The target was an HTH arsR-type domain-containing protein from a Poribacteria bacterium, and the sequence used may be only one domain of it.

Target sequence: MVLFLILCREECCVCELEAITGWEQSRISHQLRLLRLSGLVESRREGKYVIYFVPERIKEDELFRAIYHRAELPSEIVDKIRFVKSLRMRESGETEASRGAMANG

The site lay mainly on helical residues between C15 and Q25 and between E76 and M89, together with nearby loops. The binder was a nanobody of 115 residues, numbered here sequentially along the chain rather than by an antibody convention.

Starting nanobody: QVQLVESGGGLVQAGGSLRLSCAASGFTISTDLVAWYRQAPGKEREWVAAILGKRGYIKYADSVKGRFTISRDNAKNTVYLQMNSLKPEDTAVYYCYVLGDGKYWGQGTQVTVSA

Co-folded model of the target and the binder:
Amino acid sequence: MVLFLILCREECCVCELEAITGWEQSRISHQLRLLRLSGLVESRREGKYVIYFVPERIKEDELFRAIYHRAELPSEIVDKIRFVKSLRMRESGETEASRGAMANG
Amino acid sequence: QVQLVESGGGLVQAGGSLRLSCAASGFTISTDLVAWYRQAPGKEREWVAAILGKRGYIKYADSVKGRFTISRDNAKNTVYLQMNSLKPEDTAVYYCYVLGDGKYWGQGTQVTVSA
Repeated sequence: MVLFLILCREECCVCELEAITGWEQSRISHQLRLLRLSGLVESRREGKYVIYFVPERIKEDELFRAIYHRAELPSEIVDKIRFVKSLRMRESGETEASRGAMANG
Repeated sequence: QVQLVESGGGLVQAGGSLRLSCAASGFTISTDLVAWYRQAPGKEREWVAAILGKRGYIKYADSVKGRFTISRDNAKNTVYLQMNSLKPEDTAVYYCYVLGDGKYWGQGTQVTVSA
């Protein structure tokens, strides 16, 4: 539910979803696979990233619009979506582990 | 009581280096979204660098990429901004920002780069 609601607001790659949710990458990948198999989420390639999104036909579906409209994300998740998207993370994608080693070295 | 304290600012000549610190108390920053912002006189506050979540994803603004390095020391609950090859246009008040269960700003630390 949470990933679907996030993707209804903003299309994301896995790194953005990790930053927004704080979840492990494996949990996110597993749930994205389930959402894709159900036809609720699709993906496309954009440079080196795979971008996940909810297709417009799903967002415009009367039943899913009712569900989406009534389901609420916690305000901290909404704030994290806004913040993470403002950073345009898909242009970098590096993690602390690789950056931290360079910073200390 | 949640608190963010920036330190490490000062006056430096162009080409020099400074290391800013943002120490957090009252909450743990290791899983939060942490950013440095800066605001020059008469300009809008702009984002500079971020270190995000438990994985520590790092992103820089184009204007500082390759010159600034953000890092985190979870044992000291502190985020750092190493600023190298400083330019006069880097002159600003630098603010630490944390987004976790709430939104927190530090008071800022002045960085002045003379020609």

All structures and effects on binding described here came from prediction, and none was measured in a laboratory. Each mutant was made from, and compared with, the best design up to that point, called the reference. The first reference was the starting nanobody, which could not be placed on the target with confidence.

## Mutant 1: Y57F

Y57F, in CDR2, was disfavored by the calculation. The edit removed the tyrosine hydroxyl and kept the aromatic ring. Neither version had a reliable pose, so the decline could not be traced to a contact, and the reference stayed as it was.

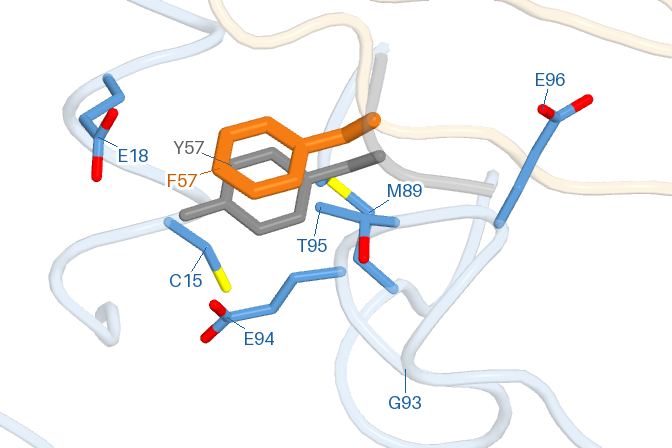
Y57F near target C15, E18 and M89, with the old side chain gray, the new one orange and target residues blue. Here and below, any dashes link polar atoms that lie close in one sampled model; only those that persist from model to model count as bonds in the text.

## Mutant 2: G56A+L99E

With G56A+L99E, predicted affinity fell. The first edit restricted a flexible backbone position in CDR2, and the second put an acid in place of a hydrophobic CDR3 side chain. The pose remained uncertain, and the two effects could not be separated.

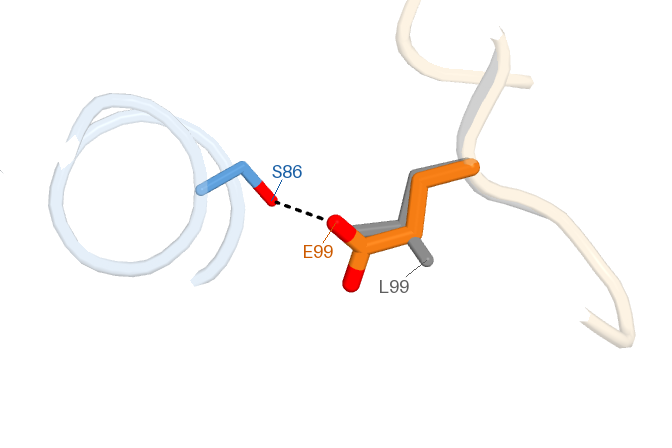
L99E with target S86, the old binder laid onto the new pose.

## Mutant 3: R55F

The calculation disfavored R55F. An aromatic ring replaced a long, positively charged side chain in CDR2, but without a trustworthy placement there were no contacts to explain the result.

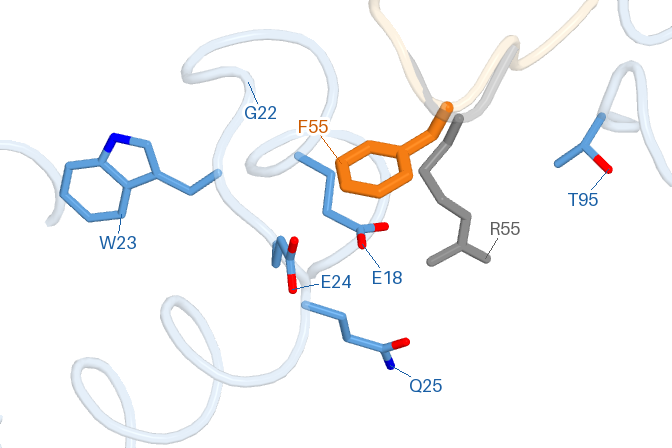
R55F with target E18, W23, E24 and Q25.

## Mutant 4: L99Y

L99Y lowered predicted affinity. Tyrosine gave this CDR3 position more bulk and a hydroxyl, yet the nanobody still found no dependable orientation on the target.

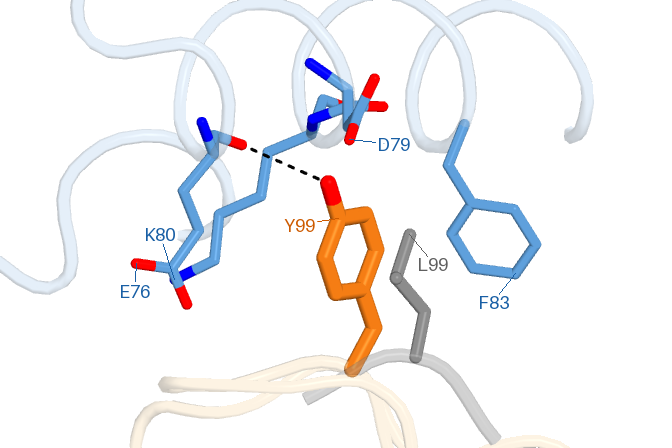
L99Y with target E76, D79, K80 and F83.

## Mutant 5: L33Y

L33Y, in CDR1, was disfavored by the calculation. This exchange of leucine for a larger aromatic residue left the complex ill-defined, and the reason for the decline was unknown.

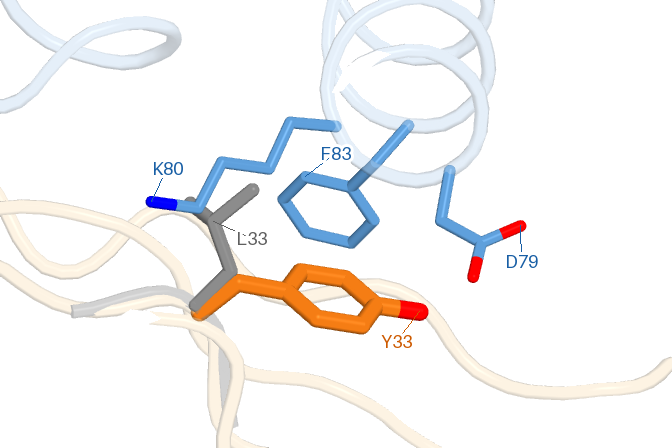
L33Y with target D79, K80 and F83, the old binder laid onto the new pose.

## Mutant 6: L33F+L52N

Predicted affinity fell with L33F+L52N. The pair placed a ring in CDR1 and a small polar amide in CDR2. No credible pose emerged, and either edit could have been responsible.

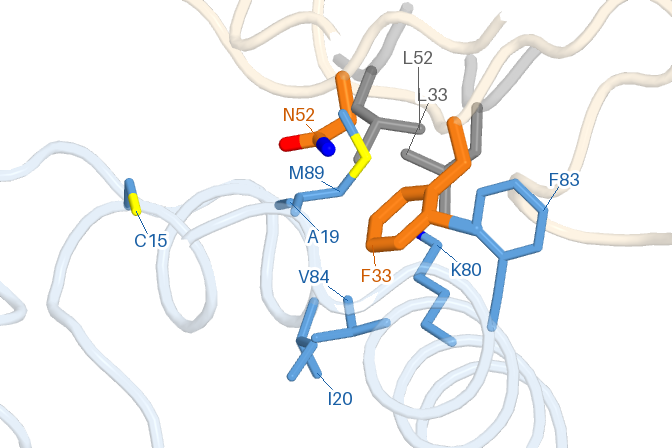
L33F+L52N with target C15, A19, K80, F83 and V84.

## Mutant 7: R55E

For R55E, predicted affinity fell. The edit reversed a charge in CDR2, but the placement was too uncertain to identify any partner on the target. The starting nanobody remained the reference.

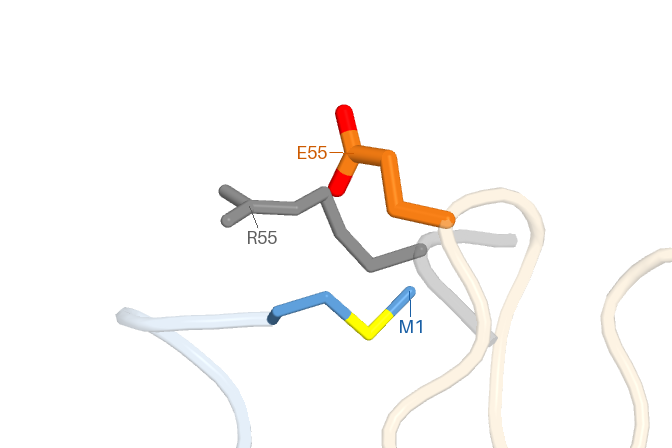
R55E with target M1, the old binder laid onto the new pose.

## Mutant 8: L33I+Y57I

L33I+Y57I was strongly favored by the calculation. Where there had been no reliable pose, binder I33 now rested against target K80 and F83, and binder I57 against target C15. The nanobody thus reached both helical parts of the site.

Isoleucine is compact, hydrophobic and branched close to the backbone. That shape may have fitted these surfaces better than leucine or the aromatic residues tried at 33, and better than tyrosine or phenylalanine at 57. Neither edit was tested alone, so the credit belonged to the pair. Both were carried forward in the new reference.

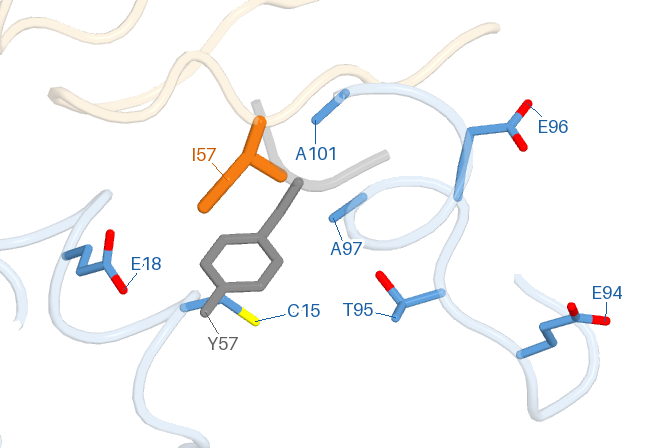
Y57I with target C15, E18, T95 and E96.

## Mutant 9: L99R

With L99R, predicted affinity fell sharply. In the reference, binder L99 lay against target D79, K80 and F83, whereas the mutant could no longer be placed with confidence. Arginine might have paired with the aspartate, but it also brought a positive charge toward the lysine and was probably a poor match for the phenylalanine ring. Leucine was retained.

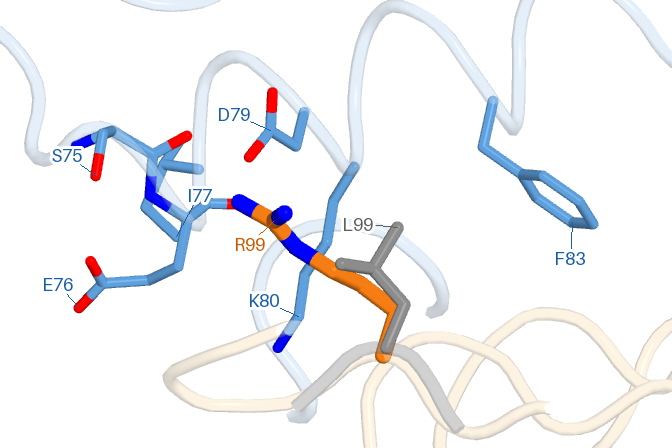
L99R with target E76, D79, K80 and F83, the mutant laid onto the earlier design's pose.

## Mutant 10: L52K

The calculation strongly disfavored L52K. Binder L52 had nestled against target A19, F83 and L87, and with lysine the defined pose disappeared. These target side chains are all nonpolar, so the likely cost was placing a charge where nothing could compensate for its loss of water.

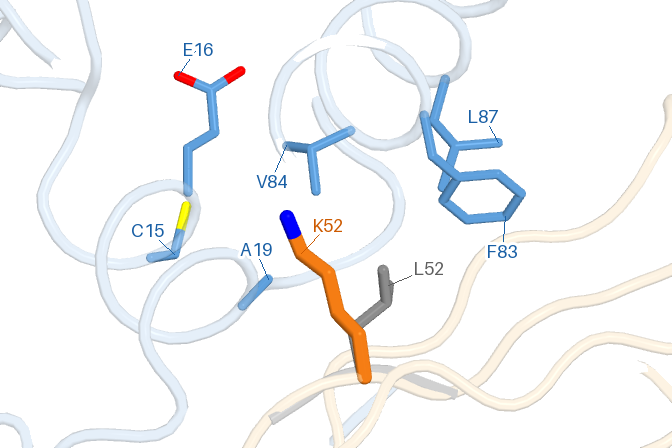
L52K with target A19, F83, V84 and L87, the mutant laid onto the earlier design's pose.

## Mutant 11: L52Y

L52Y reduced predicted affinity. Tyrosine kept the contact with target A19 but lost those that leucine had made with F83 and L87. A broad, rigid ring with a polar tip apparently followed this surface less well than an aliphatic chain. The reference was unchanged.

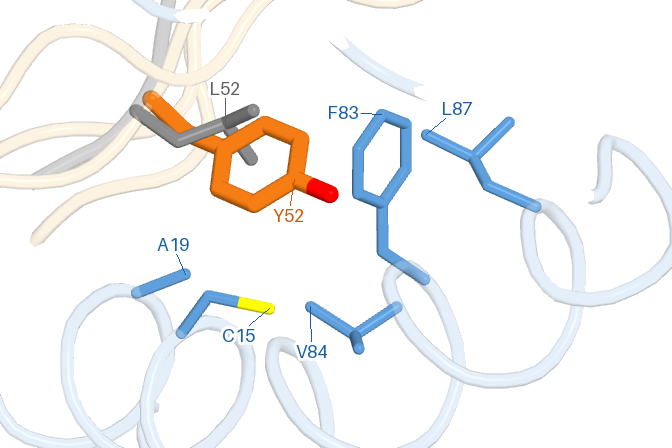
L52Y with target C15, A19, F83 and L87.

## Mutant 12: L99I+G100K

L99I+G100K left predicted affinity about the same. Binder I99 met target D79, K80 and F83 just as leucine had, and binder K100, like the glycine before it, only grazed target E76 and K80. Elsewhere, binder D32 gained a salt bridge to target K80, and binder Y37 came against target F83.

These additions brought no net benefit. The preserved contacts suggested that position 99 could accept a similar aliphatic residue, although the pairing could have hidden offsetting effects. Neither edit was kept.

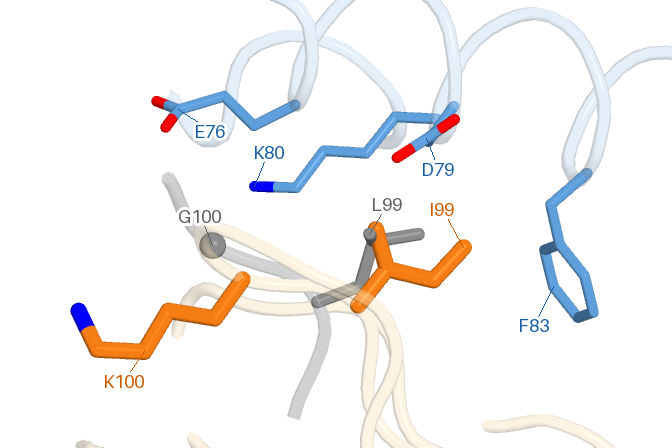
L99I+G100K with target E76, D79, K80 and F83.

## Mutant 13: I58T

Predicted affinity rose with I58T. Binder I58, in CDR2, had only brushed target E96 and G100, and threonine made no persistent contact with the target. The contacts therefore did not explain the gain, though a smaller, more polar residue may have suited the edge of the interface. This mutant became the reference.

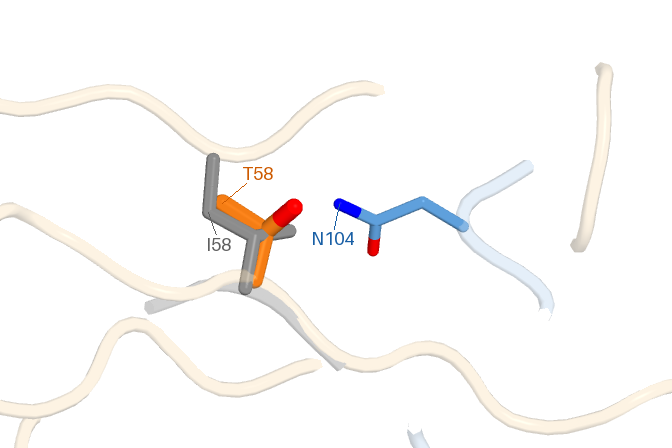
I58T with target N104, the old binder laid onto the new pose.

## Mutant 14: R55E+L99P

R55E+L99P was heavily disfavored by the calculation. In the reference, binder R55 lay along target E18 and formed a salt bridge with it, while binder L99 covered target D79, K80 and F83. The mutant had no reliable pose.

Glutamate at 55 would be expected to repel E18, and proline at 99 would shorten the side chain and constrain the CDR3 backbone. Either could have caused the loss, and both were discarded.

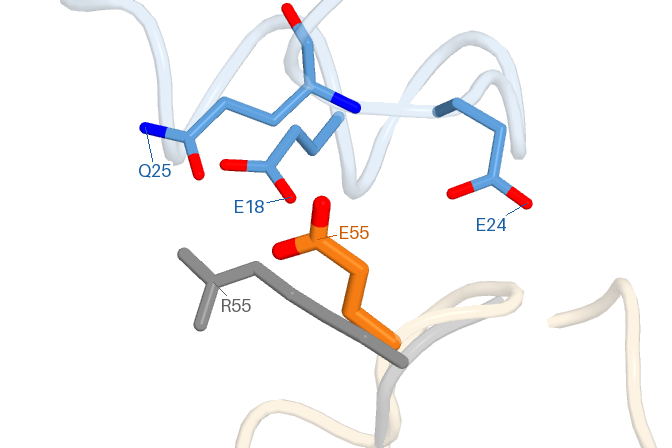
R55E with target E18, E24 and Q25, the mutant laid onto the earlier design's pose.

## Mutant 15: Y97V

Y97V, at the base of CDR3, lowered predicted affinity. Neither tyrosine nor valine held a steady contact with the target, yet the pose shifted. Binder W47 gained a contact with target F83, while binder L99 and K103 both lost touch with target D79, breaking the K103 salt bridge. The tyrosine may have helped indirectly by holding CDR3 in position, and it was retained.

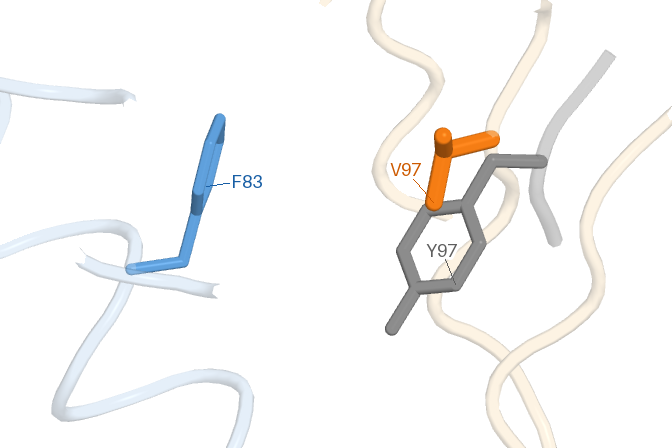
Y97V with target F83.

## Mutant 16: L52M+K54R

The calculation favored L52M+K54R. Binder M52 kept leucine's contacts with target A19 and L87 and exchanged F83 for M89. Binder K54 had formed a salt bridge with target E24. Arginine still lay against E24 but, in place of that bridge, made a hydrogen bond to the backbone of target G22.

Methionine is uncharged and flexible, so it plausibly adapted to the nonpolar patch in a way that lysine and tyrosine had not. Arginine's guanidinium group is well suited to donating hydrogen bonds to a loop backbone. The gain could not be divided between the edits, and both entered the reference.

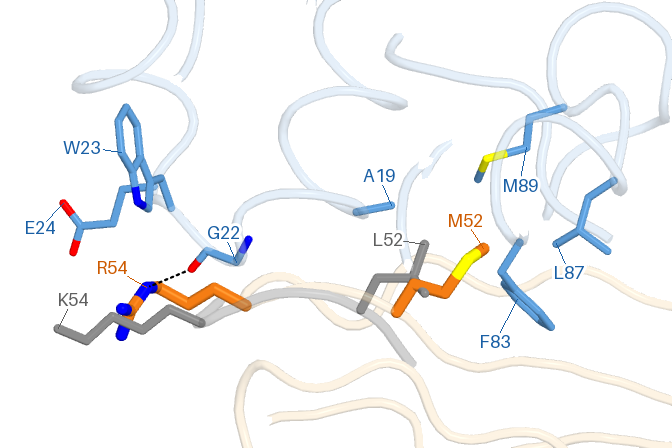
L52M+K54R with target A19, G22, E24, F83, L87 and M89.

## Mutant 17: T31N+L99Y

With T31N+L99Y, predicted affinity dropped steeply. Binder T31, in CDR1, had sat against target G22, which asparagine scarcely reached. Binder Y99 kept the contacts with target D79, K80 and F83 and added a hydrogen bond to D79.

The visible changes did not readily account for so large a fall. Looser packing at G22 or a strained fit of the ring could have contributed, and L99Y alone had also been disfavored in the starting nanobody. Neither edit was adopted.

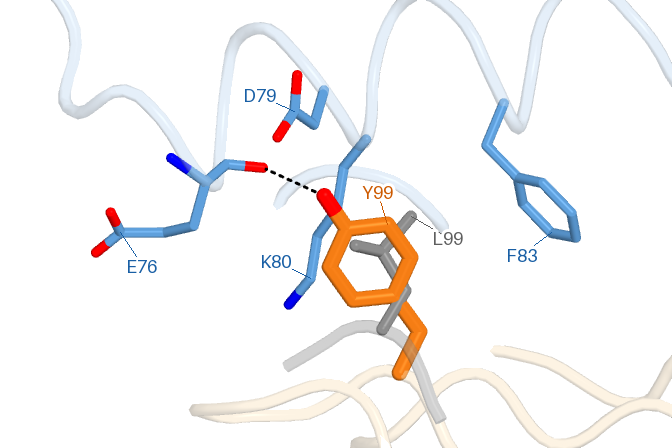
L99Y with target E76, D79, K80 and F83.

## The resulting design

The best design was mutant 16, which carried L33I+L52M+K54R+Y57I+I58T. Its predicted affinity was far higher than that of the start, and its interface was modelled with confidence.

Final nanobody: QVQLVESGGGLVQAGGSLRLSCAASGFTISTDIVAWYRQAPGKEREWVAAIMGRRGITKYADSVKGRFTISRDNAKNTVYLQMNSLKPEDTAVYYCYVLGDGKYWGQGTQVTVSA

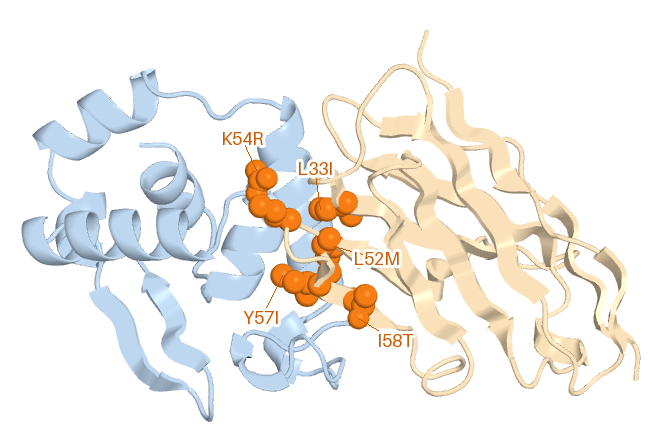
The whole final complex, with the target pale blue, the binder pale orange and side chains that differ from the start as orange spheres.

## What the predictions favored

The predictions favored a hydrophobic center with polar contacts around it. Target F83 was covered by binder I33, A35, A50 and L99, with I33 and L99 also lying against target K80. Binder M52 met target A19, L87 and M89, framework W47 added packing on L87, and binder I57 reached target C15 and E18. The preferred side chains were aliphatic: isoleucine at 33 and 57, introduced together, methionine or leucine at 52, and leucine or possibly isoleucine at 99.

Around this center, the modelled interface used basic residues. Binder R55 and K103 formed salt bridges with target E18 and D79, respectively, while binder R54 hydrogen-bonded to the backbone of target G22 and binder K59 to target S92. Binder T31 also packed against G22. Threonine at 58 and tyrosine at 97 were preferred without making steady contacts.

The calculations argued against charged residues at 52 or 99, against replacing R55, and against introducing aromatic rings at 33, 52 or 99, although some of this evidence came from paired edits or uncertain poses. An added salt bridge or hydrogen bond was not enough to raise predicted affinity. The favored binder fitted the nonpolar surface around target F83 and L87 with aliphatic side chains and kept its positive charges beside the acidic residues at the rim.